A binder for RAM2, the alpha subunit of yeast protein farnesyltransferase and geranylgeranyltransferase type-1, faced an awkward piece of chemistry. The helices at this site mix acidic, basic and greasy side chains. Covering a greasy patch is usually favorable, but covering a charge strips away its water, a cost that a suitable partner has to repay.

The target sequence: MEEYDYSDVKPLPIETDLQDELCRIMYTEDYKRLMGLARALISLNELSPRALQLTAEIIDVAPAFYTIWNYRFNIVRHMMSESEDTVLYLNKELDWLDEVTLNNPKNYQIWSYRQSLLKLHPSPSFKRELPILKLMIDDDSKNYHVWSYRKWCCLFFSDFQHELAYASDLIETDIYNNSAWTHRMFYWVNAKDVISKVELADELQFIMDKIQLVPQNISPWTYLRGFQELFHDRLQWDSKVVDFATTFIGDVLSLPIGSPEDLPEIESSYALEFLAYHWGADPCTRDNAVKAYSLLAIKYDPIRKNLWHHKINNLN

The starting nanobody: QVQLVESGGGMVQPGGSLRLSCAASGFIFSIYAMSWVRRAPGKGPEWVSTISGSGGSTSYADSVKGRFTISRDNAKNTLYLQMNSLKPEDTALYYCARDLTSYYDSSGYEFDYWGQGTQVTVSS

Modelled complex:
């Protein structure tokens, strides 16, 4: 860690009302000095090694201060243009950013800055991004900022080579991980111009296998519905998915709608919801949809009963 | 600043043993796979061994399998290579390298940082 001399710099004080919420943070005299120096160096447009170090110190204590991130980017862009090895310079900045990311896992400014660094980079590498992405997803597999950044990387590099396998591995580790299911859909939407019939059949089997393992898991049912909506004309799945989903509800549709106590347990309320949605799209099966929504409202998902009544009203 | 500093090289007779070390700094050591690569006189670089970030997975070149053991201590940010039953053909400059090779991709090796190397000489 380098120590720099700022004795030539006159710190600039905050010019705003002291009643502002920012003044309520417990700032030490050291913090006030750092912020004063930053305001001074920004006003001078000083793009120097000491200014770079100052931004790192401020980010360490105030990582949400977007002005400091912008100033640091300007310093990095200037200093890389003077560097003999631009690739090495930016790779060092990315390595520094990894450390900041570890200490600030919920800060989305970090990921915006990281995108800016990759856009500036003369030879960016998706493989170089993978270790920090893995660390952050292993730490919190539902961190939507990290998932959003990974999706951005796939698009930026036009590289989806590993994403289906990665989503599969995460679903195998935790079948309830909706972020992994969502990323799997992102793959199918973006990775290929043409999806073969074999690939679609294999995907249906994957979905059905995961539903069979845990029928009361909303993620694969929502995924199945979305996949069917996006690829319906290409799938020819209608009777197969209806037959499959029906196995999780038994004979409830043949029973009269009475009190909840008279209705049997079913393996999946999400199967019933899926069937209701499927049947609601066709006038020939609307009566089945109305009954399925009614059963959801009465027993199988009464917490959302107003939603089911709304769905029924929209069918008529 | 990423730094990889190798040590533990030297001269040894055939059949002898050496233990190489690599001190890593300036990056999150435990999330990167690490490799040993060697360069014999007049030859190009030859991959020797790789260990995963956690240390749970190791791999070796056929020429060293059974004789060399790669290990790491993530608390000390240090990579090791235990070399036993050394042969004259093991004579080389040994480098510690940070390995970006994807565990989903078998297309080849990708190393982004290298140490300066430590010389191992096996001769009578």

Every verdict on binding here came from a computed assessment of the interface, and the structures too were predicted, not measured. Residues are numbered sequentially along each chain, not by an antibody scheme. Each mutant was compared with the baseline, the best design up to that point.

The first mutant, G53R+S102T+Y109S, altered the nanobody's CDR2 and CDR3 loops. The starting design had no reliable placement on the target, so the old residues had no assignable contacts. What the substitutions did, basically, was leave predicted binding as it was. The placement stayed uncertain, offering no structural explanation.

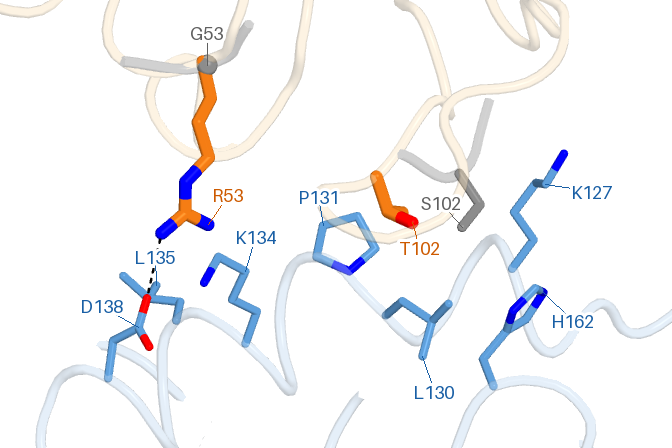
G53R and S102T near target K127, L130, P131 and L135, with old side chains in gray, new ones in orange and target residues in blue. Throughout, dashed lines are the polar contacts of just the one model drawn; the discussion ignores those that don't recur across predictions.

T101G+S102T+Y109S changed only CDR3, again at positions with no known partners. This variant was predicted to bind the target about as well as the baseline. It could not be placed confidently either, and the starting design stayed.

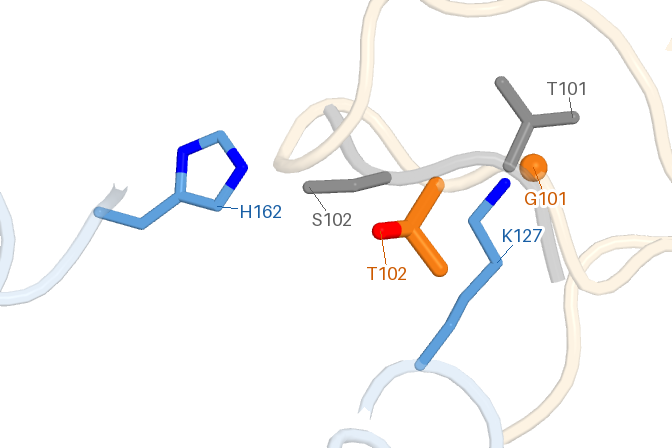
T101G and S102T with target K127 and H162.

S102P+Y109S replaced two of the same unplaced residues. On this prediction, the pair would make binding stronger, and it became the baseline. A credible complex emerged, with binder P102 against target K127 and L130, while binder S109 made no lasting contact. Proline restricts the backbone and offers a nonpolar ring, so it may have steadied the loop against the leucine and the lysine's hydrocarbon stem. Neither substitution was tested alone, however.

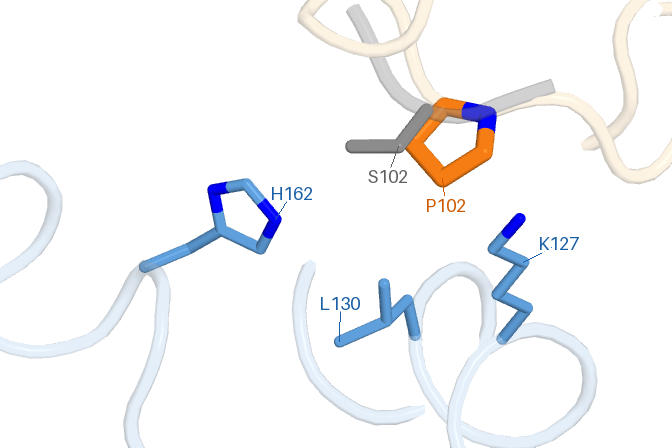
S102P with target K127, L130 and H162.

P102T+S109P removed the proline lying against target K127 and L130 and put one where serine had no regular partner. The variant looked like a probably worse binder than the baseline in the model, and was dropped. Its position on the target became uncertain. Either substitution could have disturbed the loop's shape.

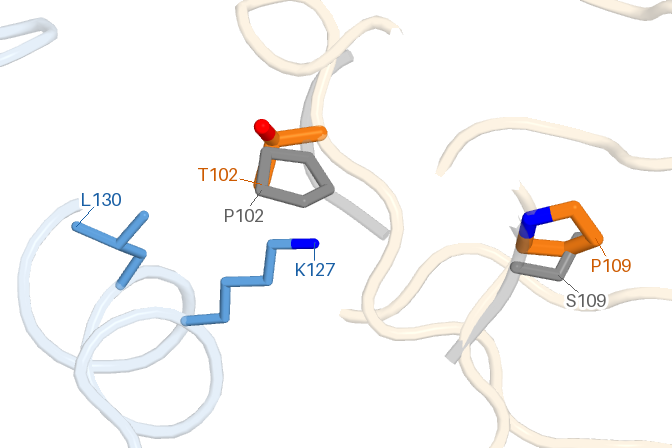
P102T and S109P with target K127 and L130.

F27K, in CDR1, replaced a phenylalanine that only grazed target E99. What it did was boost predicted binding, and it was carried forward. The lysine lay against E99 and formed a salt bridge with it, plausibly a better match for a carboxylate than an aromatic ring had been. Its neighbors shifted too: binder I28 left target L102 and reached D95, binder I31 gained target D98 and L102, and binder Y113 lost target L88.

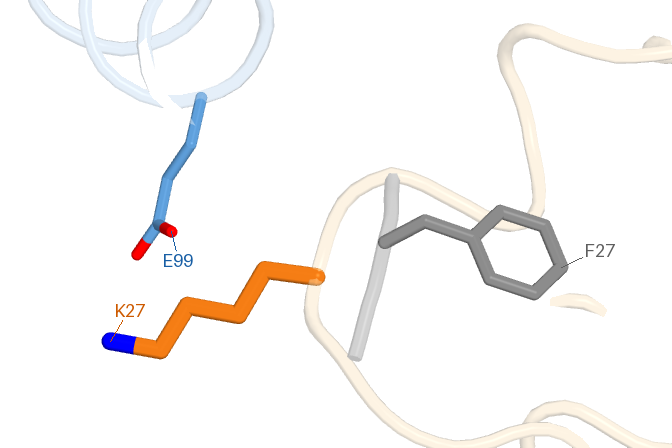
F27K beside target E99, with the old binder laid onto the new pose.

K27F+I28L+P102T changed that lysine, the isoleucine resting on target D95, D98 and E99, and the proline on target K127 and L130. The variant was predicted to bind far worse. Binder F27 and T102 only brushed their partners, while L28 sat on target D98, E99 and L102. Binder I31 lost its recent gains. A new salt bridge from binder D112 to target R128 apparently could not make up for looser packing in both loops.

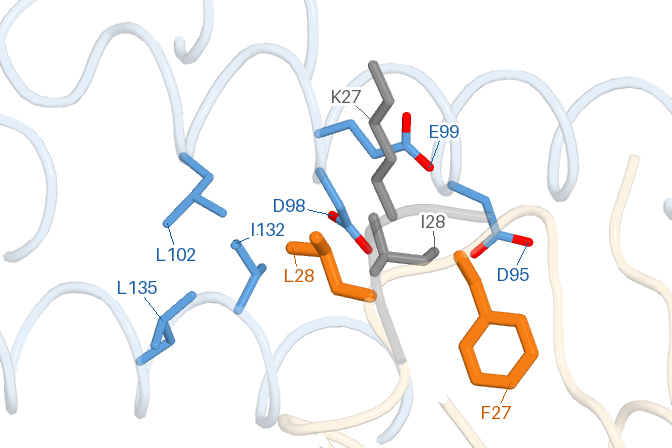
I28L and K27F with target D95, D98, E99 and L102.

K27F+I28F+P102T replaced the same residues, this time putting an aromatic ring where isoleucine met the target's acidic patch. On this prediction, binding would be much weaker. No trustworthy complex emerged, so the ring's effect could not be separated from the loss of the lysine and proline.

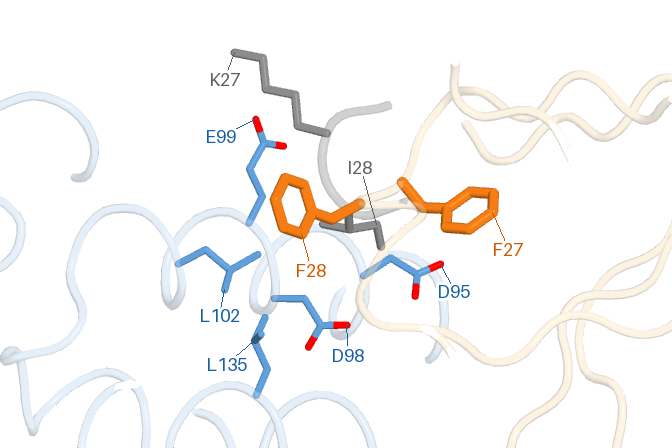
I28F and K27F with target D95, D98, E99 and L102.

K27F+I31V+P102T combined the same lysine and proline replacements with a shortening of binder I31, which nestled among target D98, L102, P131, I132 and L135. The modelled variant looked like a far worse binder than the baseline and had no dependable placement. Valine might have filled that largely greasy patch less well, but its companion substitutions had already featured in large losses without it.

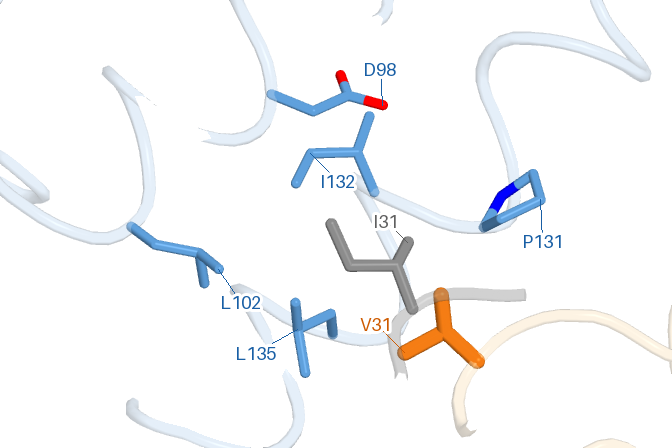
I31V among target D98, L102, P131, I132 and L135.

S30K lengthened a CDR1 residue that had no consistent contact with the target. Its effect was to boost predicted binding, and it joined the baseline. The lysine leaned on target L102, suggesting that its hydrocarbon stem was useful, and its charge may also have suited the nearby acids. The gain came despite the loss of a hydrogen bond from binder Y32 to target R128 and a salt bridge from binder D105 to target K127.

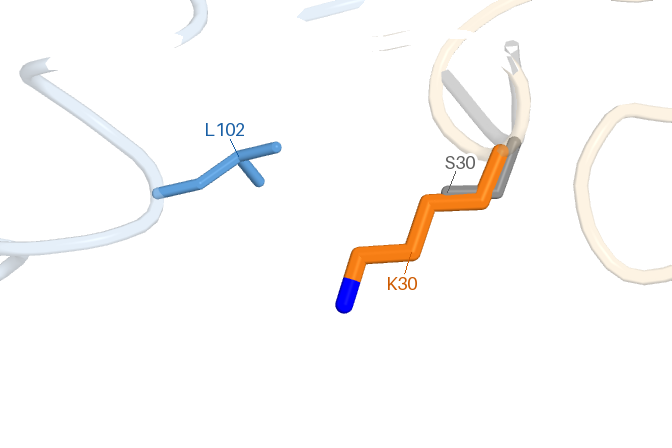
S30K beside target L102.

R98S+Y104H changed two CDR3 residues. The arginine had formed a salt bridge with target D95, though close to the like charge of target R128, and the tyrosine had rested on target H162. The variant was expected to bind far worse, and its position could no longer be assigned. Losing the bridge, the tyrosine's packing or both may have outweighed any relief from repulsion.

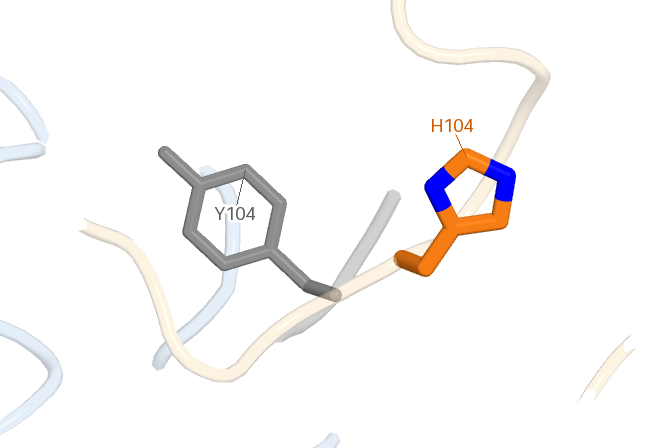
Y104H with the old binder laid onto the new pose and no target residue close enough to draw.

Y32W+G56S replaced a CDR1 tyrosine that hydrogen-bonded to target D98 and touched P131, along with a CDR2 glycine that had no steady partner. On this prediction, binding would be about the same, so the baseline stood. The tryptophan covered target R128 and P131 without the hydrogen bond, and the serine remained unengaged. Binder Q1 gained target K92, while binder K27 lost its packing on E99 and binder Y113 its hydrogen bond to D95 of the target. Gains and losses may have roughly cancelled.

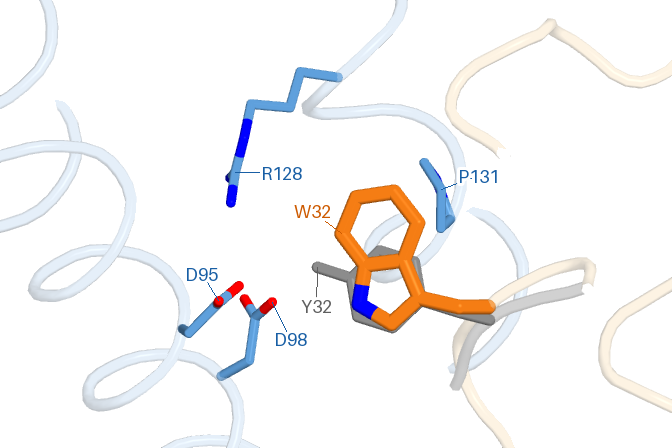
Y32W with target D95, D98, R128 and P131.

K27F+K30Y+P102T exchanged the lysines on target E99 and L102 for aromatics and removed the proline on target K127 and L130. The computed variant looked like a much poorer binder than the baseline. Binder Y30 found target L135, but F27 and T102 made only glancing contact, and binder I31 again lost target D98 and L102. New contacts elsewhere, including binder L100 and D105 on target K127, seemed insufficient to compensate.

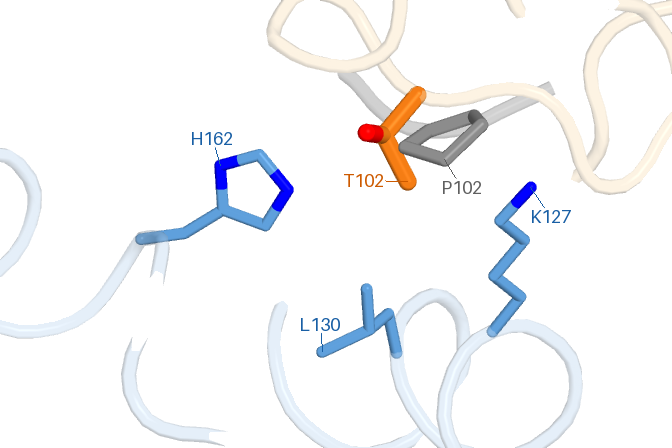
P102T with target K127, L130 and H162.

K27F+I28L changed only the pair lying along target D95, D98 and E99. What it did was sharply reduce predicted binding. Binder F27 skimmed target D95 and E99, and binder L28 settled on target D98 and L102, both of which binder I31 lost. Binder P102 also slipped off target K127. Changes in CDR1 were thus enough for a large loss even with the proline present, perhaps because they altered how both loops sat.

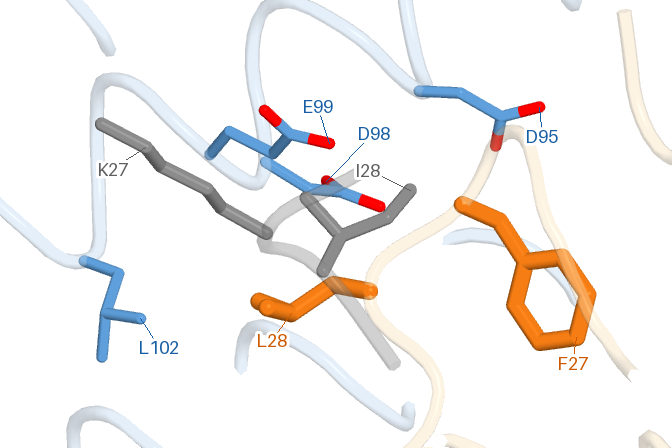
K27F and I28L alongside target D95, D98, E99 and L102.

K27F+K30S+T101S reverted the lysines touching target E99 and L102 and trimmed a CDR3 threonine with no stable contact. The variant was predicted to bind the target far worse. There was no reliable complex to inspect, but the result fitted the removal of two substitutions that had each helped separately.

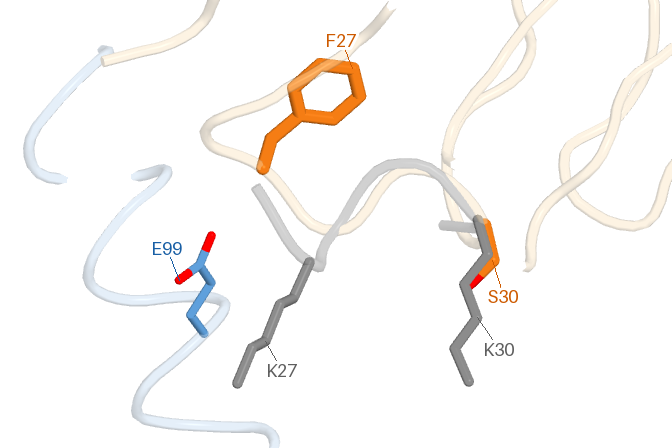
K27F and K30S near target E99, with the old binder laid onto the new pose.

The best design overall carried F27K+S30K+S102P+Y109S. It was predicted to bind far better than the start, with moderate confidence in its interface.

Its sequence: QVQLVESGGGMVQPGGSLRLSCAASGKIFKIYAMSWVRRAPGKGPEWVSTISGSGGSTSYADSVKGRFTISRDNAKNTLYLQMNSLKPEDTALYYCARDLTPYYDSSGSEFDYWGQGTQVTVSS

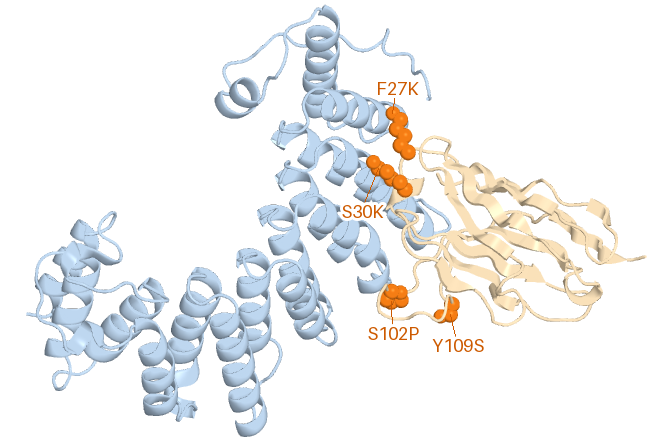
The final complex, with the target in pale blue, the binder in pale orange and side chains that differ from the start as orange spheres.

The predictions favored a CDR1 that combined positive charge with aliphatic packing. The clearest evidence was for lysine at binder position 27, against target E99, and at position 30, against target L102. Binder I28 lay along the acidic patch and I31 filled the greasy one, though neither was changed alone. Position 32 appeared to accept either tyrosine or tryptophan over target P131.

In CDR3, the favored design had proline at 102 against target K127 and L130, arginine at 98 paired with target D95, and tyrosine at 104 on target H162, all supported only by combined substitutions. Binder E110 also formed a salt bridge with target K127, and binder Y113 a hydrogen bond with target D95, but neither was varied. The predictions argued most directly against phenylalanine at 27, and more tentatively against trading the proline for threonine or giving up binder R98 and Y104 together.